A tyrosine on one helix of the target, a Fur family transcriptional regulator from Bacillota, lay within the site covered by a 69-residue helical minibinder. Around it the target presented a leucine, an alanine, a glutamate and a loop carrying a methionine.

Target sequence: MMQQKRSYSQSLADLKSRGIRLTPQRQVILQFLKETDEHPTAEQVYQKIGEQFPGISLATVYNTLNMLKELGVIREMSYGDMSSRYDGNDTEHAHLVCQSCNHVIDIMCPPQEMLATPDIAQHNFKIHSYRLEYYGACPACQSAQSFKSDAS

Starting binder sequence: SEFQQRVDFFYRVAQSDNLDDLKAVINFLARKLRRMARRNRQSPSYKKVLAAYNALVRQYREVKRARAQ

Structure prediction before any mutation:
Amino acid sequence: MMQQKRSYSQSLADLKSRGIRLTPQRQVILQFLKETDEHPTAEQVYQKIGEQFPGISLATVYNTLNMLKELGVIREMSYGDMSSRYDGNDTEHAHLVCQSCNHVIDIMCPPQEMLATPDIAQHNFKIHSYRLEYYGACPACQSAQSFKSDAS
Amino acid sequence: SEFQQRVDFFYRVAQSDNLDDLKAVINFLARKLRRMARRNRQSPSYKKVLAAYNALVRQYREVKRARAQ
Repeated sequence: MMQQKRSYSQSLADLKSRGIRLTPQRQVILQFLKETDEHPTAEQVYQKIGEQFPGISLATVYNTLNMLKELGVIREMSYGDMSSRYDGNDTEHAHLVCQSCNHVIDIMCPPQEMLATPDIAQHNFKIHSYRLEYYGACPACQSAQSFKSDAS
Repeated sequence: SEFQQRVDFFYRVAQSDNLDDLKAVINFLARKLRRMARRNRQSPSYKKVLAAYNALVRQYREVKRARAQ
């Protein structure tokens, strides 16, 4: 079962219960990540937030993203490229990643106990978490590749 | 490409005189370089990011030195 993404209000409540209060600028960044279905880079967050709030600095964005990731209210995703992307969904789930256009789709992944194969069990690791990612080409890129080849 | 657009962005930041912005991006790239180095230090991508990182560090030092006067 895919765990439900915590809302902005729920994440703020969690932080408050831990004695953590965000500045207004940091709240805007968290809200954006919680409300978007996209997986933006830090630069894309800066550009998007800066369009609406011109006073925000690069330092604020980069430092806020790192802080929110360390607090566990967002996730940082690093796929085979060098770019880090940020996901407002702080639960474990799987991803489909298009290697052509970098489109990312969230998908359900099995519960952790269903991933305890005999191969894993023999090593007697205490498993705390996992990450499951699939890489390939999305339908749009598959179609564009076929159409482009035919046209040329 | 998205990769090259990001590298170009880092070089634009390297033209800034804002020490906080420079430091934040330097710290971010340092983390990325450590991960990339574990995979392949000889990759063209690693070398491009390292060059951008070095440009940011040079700018940081220049701005800091200029302000110390």

All structures and outcomes described here were predicted by computation, and none was tested experimentally.

In the starting model, binder helix 2 laid V25 and F28 against that tyrosine, target Y62, while its D21 and A24 met the target's L58 and A59. Binder helix 1 added nonpolar contacts and salt bridges to target E43 and R85. Residues from all three binder helices touched target M82. Each step was made on the best design so far and compared with it.

In the first step, variant V25Q was predicted to be strongly affinity-lowering. Binder V25 had rested against the ring of target Y62, and with glutamine there the binder could not be placed reliably on the target. A longer side chain ending in a polar amide probably suited this surface less than compact, nonpolar valine. The starting design was kept.

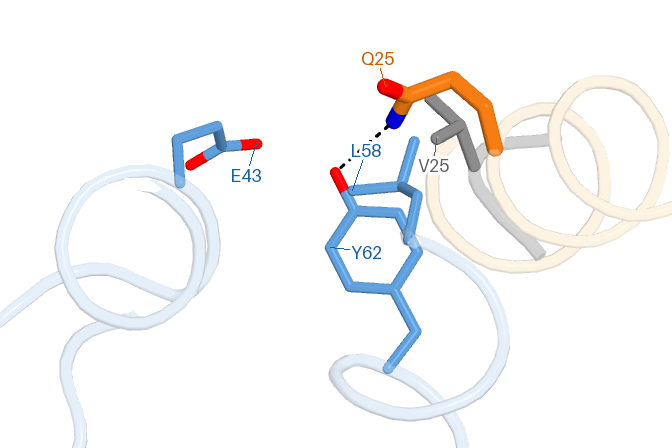
V25Q is shown near target E43, L58 and Y62, with the old side chain in gray, the new one in orange and target residues in blue. Dashes in these pictures mark polar contacts in a single prediction; a bond that most other predictions lack is treated as absent in the text.

Applied to this binder, F28M/V49Y was predicted to be highly detrimental to binding. Binder F28 had touched target Y62 and S84, and V49, on helix 3, had touched target M82. The variant gave no dependable model of the complex. Losing a flat aromatic face at position 28 or adding bulk at position 49 could each have been responsible, but the swaps were not tested apart. Neither was retained.

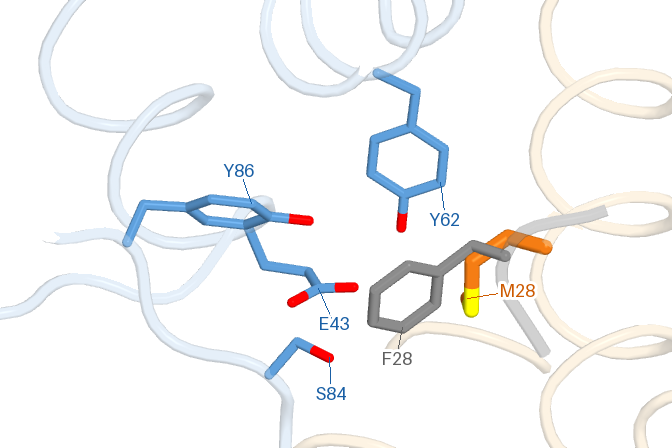
F28M is shown with target E43, Y62, S84 and Y86.

The computed reading on Q5E was probably no real difference in affinity. Neither glutamine nor glutamate at this helix 1 position held a lasting contact with the target, which may explain why the added charge mattered little. The contact between binder F10 and target E43 dropped out without evident cost. The starting design remained the best design so far.

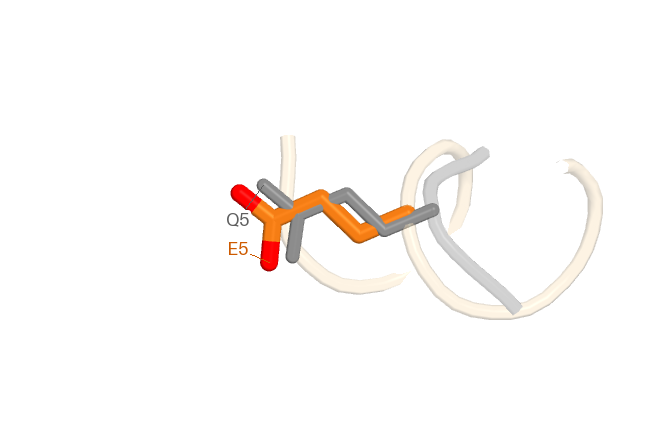
Q5E is shown with no target residue near enough to be drawn.

Variant A24S was classed by the prediction as sharply affinity-lowering. The methyl group of binder A24 had sat against target A59, and the serine variant had no well-defined binding position. Serine adds only a hydroxyl, so the result suggested a close, nonpolar fit between the helices, with little room for a group that needs a hydrogen-bond partner. Alanine stayed.

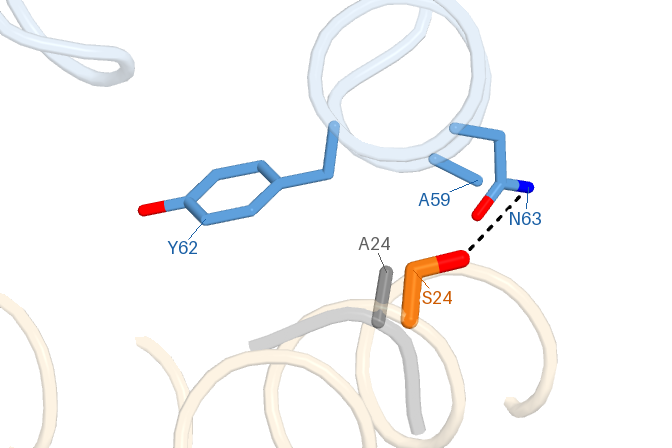
A24S is shown beside target A59, Y62 and N63.

On the same background, V13M/D21P was expected to be very damaging to binding. Binder V13 and D21 had both touched target L58, and D21 had also formed a hydrogen bond to the backbone of target A59. No trustworthy arrangement emerged for the variant. Proline cannot reproduce the hydrogen bonding of a carboxylate, and methionine may have crowded the leucine, although their shares of the loss could not be separated. Both swaps were discarded.

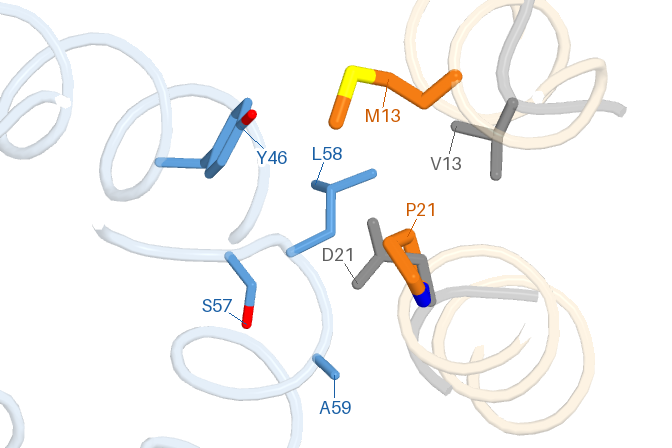
V13M/D21P is shown laid onto the earlier design's pose, with target Y46, S57, L58 and A59.

For R6Q/A24G, the prediction pointed to a large loss in affinity. Binder R6 had lain against target T41 and formed a salt bridge with target E43, while binder A24 had met target A59. The variant's placement was too uncertain to assign new contacts. Glutamine lacks the charge for that bridge, and glycine both removes the methyl group and tends to loosen helices, so either swap may have contributed. The starting design again stood.

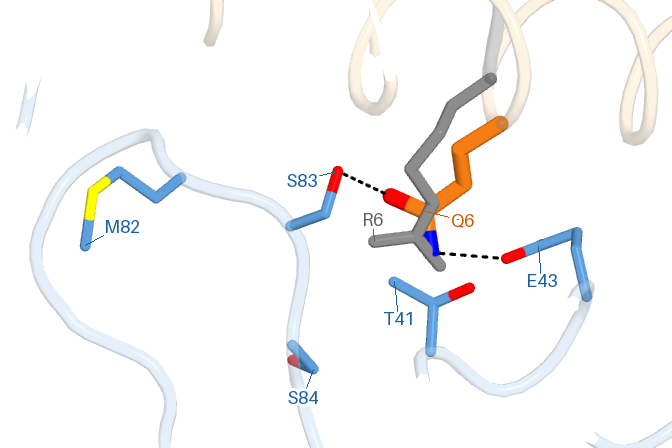
R6Q is shown with target T41, E43, M82, S83 and S84.

Variant F10W was modelled as affinity-enhancing. Binder F10, on helix 1, had leaned on target E43 and M82, whereas W10 formed hydrogen bonds with target E43 and Y62. Tryptophan keeps a broad aromatic surface and adds a ring NH, which plausibly suited a spot bordered by a carboxylate and a tyrosine hydroxyl. Elsewhere, binder R31 and R35 settled against target N66 and S78, respectively, and binder V49 lost its contact with target M82. The F10W variant became the best design so far.

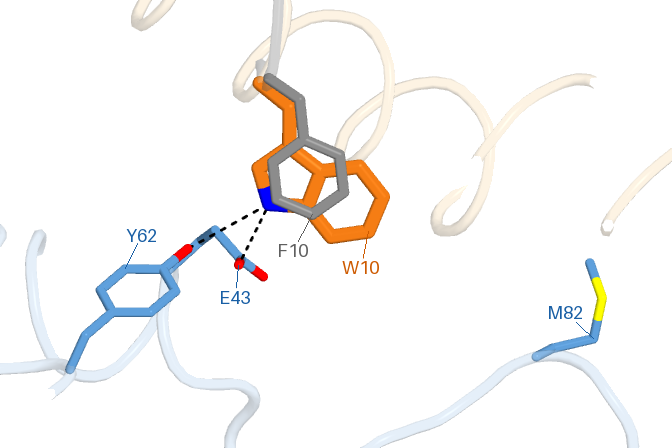
F10W is shown among target E43, Y62 and M82.

Applied to this new design, V25S was predicted to be severely detrimental to binding. Valine had still been in contact with target Y62, but with serine no reliable complex was obtained. Because a small polar residue fared poorly, as the larger glutamine had, excess size alone seemed an unlikely explanation. Loss of nonpolar contact with the ring fitted both results, and V25 was kept.

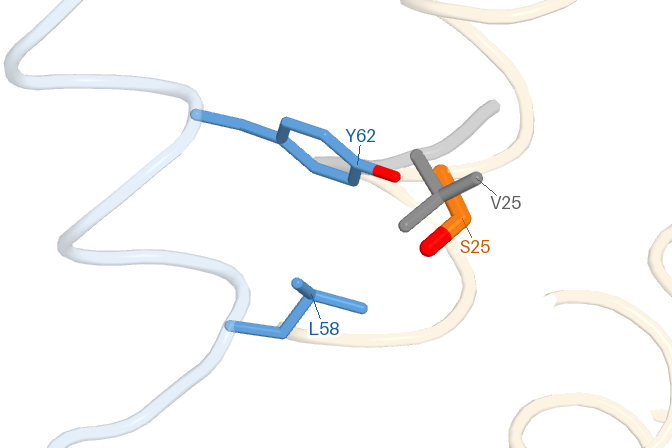
V25S is shown next to target L58 and Y62.

The computed reading on D21W was a probable large drop in affinity. In the best design so far, binder D21 touched target L58 and formed hydrogen bonds to the backbone of both L58 and A59. W21 still touched the leucine, but it exchanged those backbone bonds for a hydrogen bond to target S57, and a salt bridge between binder R39 and target D81 disappeared. Aspartate is well suited to accepting bonds from exposed backbone NH groups at the start of a helix, a role that tryptophan presumably could not fill. The swap was rejected.

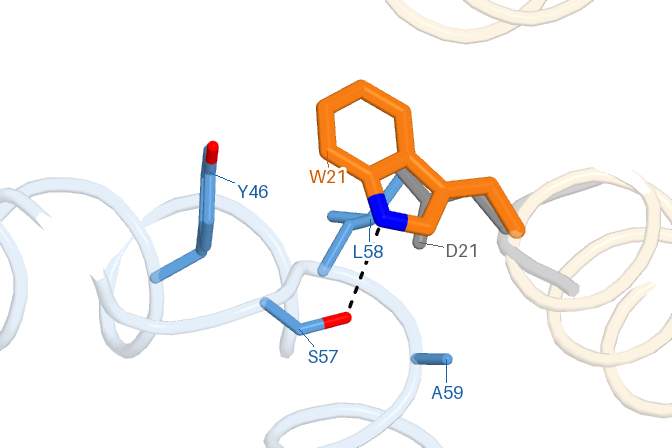
D21W is shown with target Y46, S57, L58 and A59.

Variant V25N came out of the prediction as strongly affinity-lowering. The model no longer settled on a dependable position for the binder, so nothing could be identified in place of the valine's contact with target Y62. Asparagine is close to valine in size, which strengthened the inference that polarity was the difficulty here. The F10W design was left unchanged.

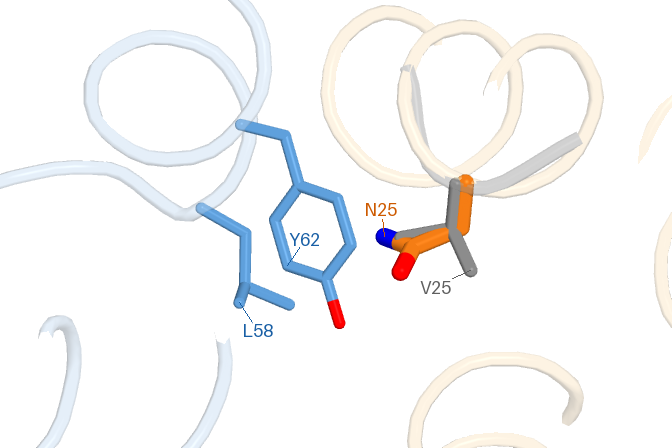
V25N is shown superimposed on the earlier design's pose, with target L58 and Y62.

Introduced together on helix 1, E2K/F3W was predicted to be detrimental to binding. Binder E2 had formed a salt bridge with target R85, whereas K2 found no stable partner, as might be expected for a positive charge near an arginine. Binder W3 touched target M82 just as F3 had, but binder W10 lost its hydrogen bond to target Y62. The charge reversal was a plausible cause, although an effect of the larger ring could not be excluded. Neither swap was carried forward.

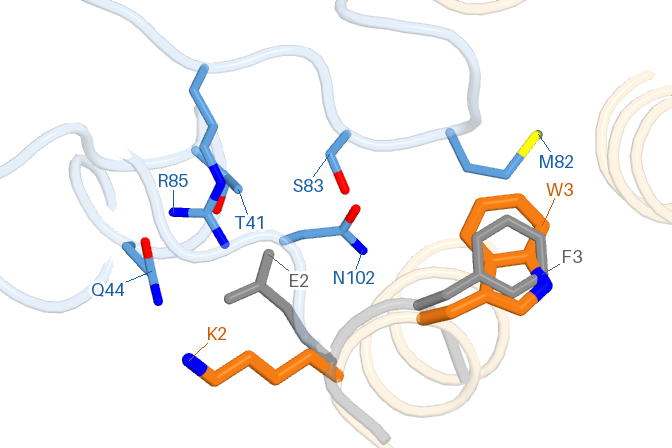
E2K/F3W is shown with nearby target residues, including T41, Q44, M82 and R85.

For D21R, the prediction indicated a steep fall in affinity. The aspartate had bonded to the backbone of target L58 and A59, and the arginine variant could not be positioned with any certainty. Like tryptophan, arginine is large and donates hydrogen bonds through its side chain, so both results were consistent with a need for a short acceptor. Binder D21 was retained.

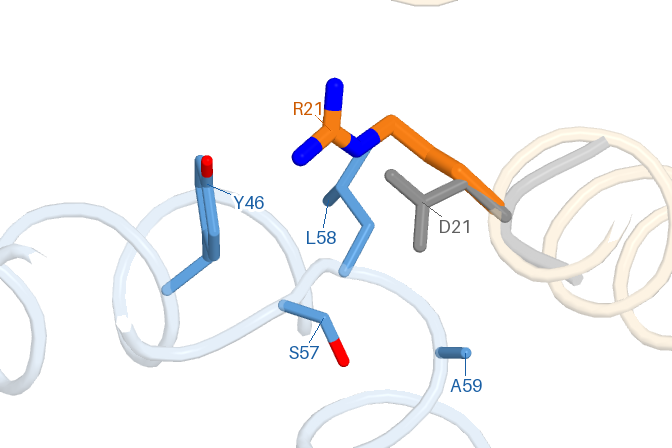
D21R is shown laid onto the earlier design's pose, beside target Y46, S57, L58 and A59.

Variant V25E was computed to be severely affinity-lowering. It put a carboxylate where binder V25 had met target Y62, and no credible bound structure resulted. Stripping water from a charged group to set it against an aromatic ring is generally costly, in keeping with the other polar swaps at this position. The best design so far did not change.

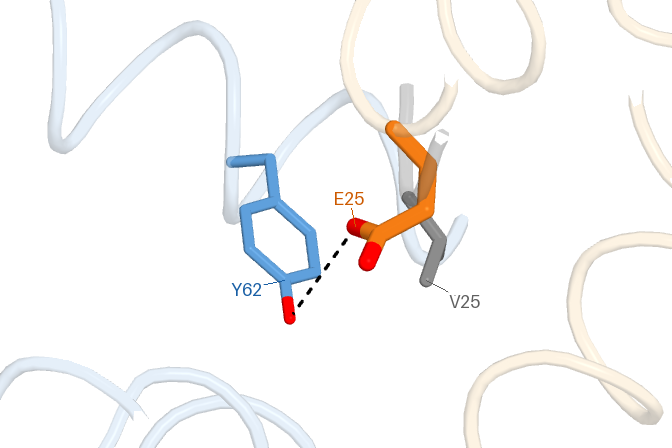
V25E is shown next to target Y62.

Applied to this binder, F3P was predicted to be neutral for binding. Binder F3 had touched target M82, whereas P3 made no persistent contact, and the binder shifted on the target. Binder R6 lost its contacts with target T41 and E43 and came near the like charge of target R85, while binder W10 lost its bond to target Y62. In exchange, binder E2 gained a hydrogen bond to target Q44, and W10 reached target M82. These gains may have offset the losses, though the contacts did not clearly explain the even result. The swap was not adopted.

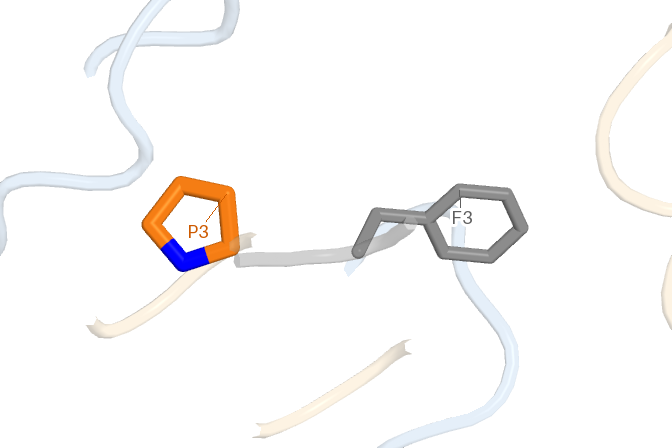
F3P is shown with the old binder laid onto the new pose and no target residue close enough to be drawn.

The computed reading on R6W was probably a major loss in affinity. Binder W6 kept the contact with target T41 and added contacts with target M82 and S83, but it gave up the salt bridge to target E43. Binder W10 also lost its hydrogen bond to target Y62, binder R31 its contact with target N66, and binder R35 its salt bridge with target E76. Extra nonpolar surface apparently could not replace the charge pair, and the bulky ring may have unsettled the wider interface. Arginine stayed.

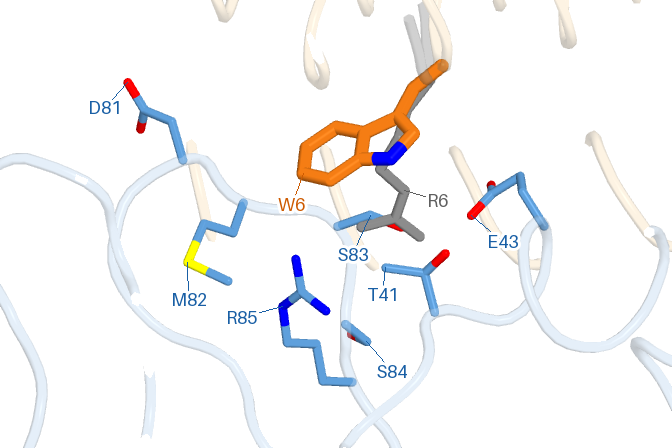
R6W is shown with target T41, E43 and the stretch from D81 to R85.

Variant Q5E/K32V was predicted to be affinity-enhancing. Binder position 5 again held no lasting target contact. On helix 2, K32 had only grazed the target loop from D81 to S84, and V32 just brushed M82 and S84. The clearer changes lay elsewhere: binder R6 gained a hydrogen bond to target S83, and binder M36 traded its contact with target D81 for one with M82. Binder F3 and R35 ceased to rest against target M82 and S78, respectively. Since Q5E alone had been neutral in the starting design, K32V seemed the likelier contributor, perhaps because a short, uncharged side chain accommodated the loop better, but it was never tested alone. Both swaps were kept.

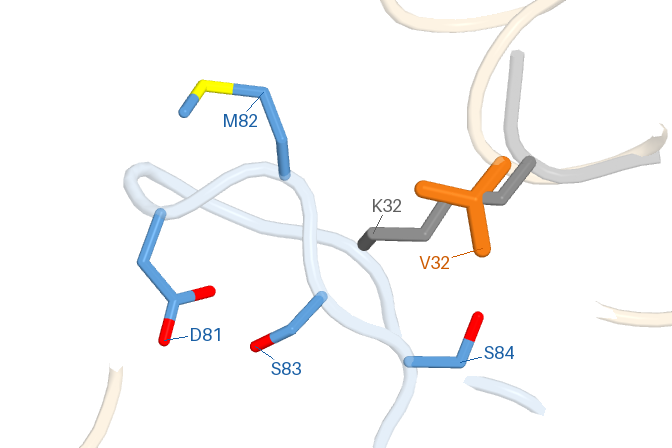
K32V is shown beside target D81, M82, S83 and S84.

The best design overall was therefore Q5E/F10W/K32V. It was predicted to bind far better than the starting design, and its interface was modelled with confidence.

Final binder sequence: SEFQERVDFWYRVAQSDNLDDLKAVINFLARVLRRMARRNRQSPSYKKVLAAYNALVRQYREVKRARAQ

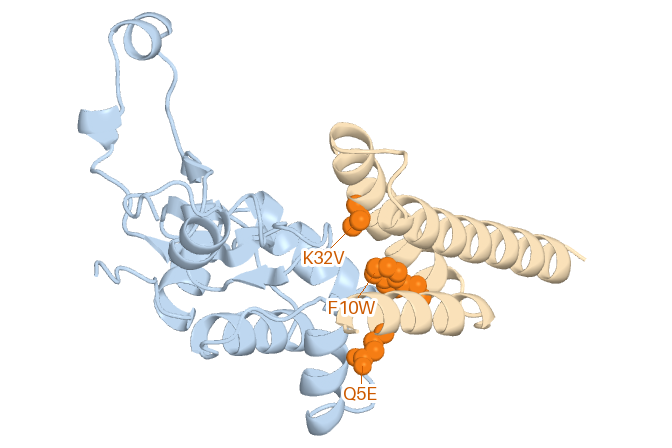
The whole final complex is shown with the target in pale blue, the binder in pale orange and the side chains changed by Q5E/F10W/K32V as orange spheres.

Taken together, the predictions favored a close, nonpolar fit over target L58, A59 and Y62. Binder F9 and V13 covered the leucine, A24 met the alanine, and V25 and F28 lay against the tyrosine. Serine at position 24 and every polar or charged residue tried at position 25 were strongly disfavored, while other nonpolar choices at 25 went untested. At position 10, an aromatic side chain able to hydrogen bond near target E43 and Y62 was preferred to phenylalanine.

Around this core, the predictions favored specific polar partners: a short acceptor such as aspartate at binder position 21 for the backbone of target L58 and A59, arginine at position 6 for target E43 and, less certainly, an acid at position 2 for target R85. Binder R31, R35 and M36 completed the interface at target N66, E76 and M82, but were not varied. Positions 3 and 5 tolerated the single swaps tried, and a small nonpolar residue appeared to suit position 32. The changes to avoid were polar groups at binder positions 24 and 25, and bulky replacements at positions 6 and 21 that sacrificed the salt bridge or the backbone hydrogen bonds.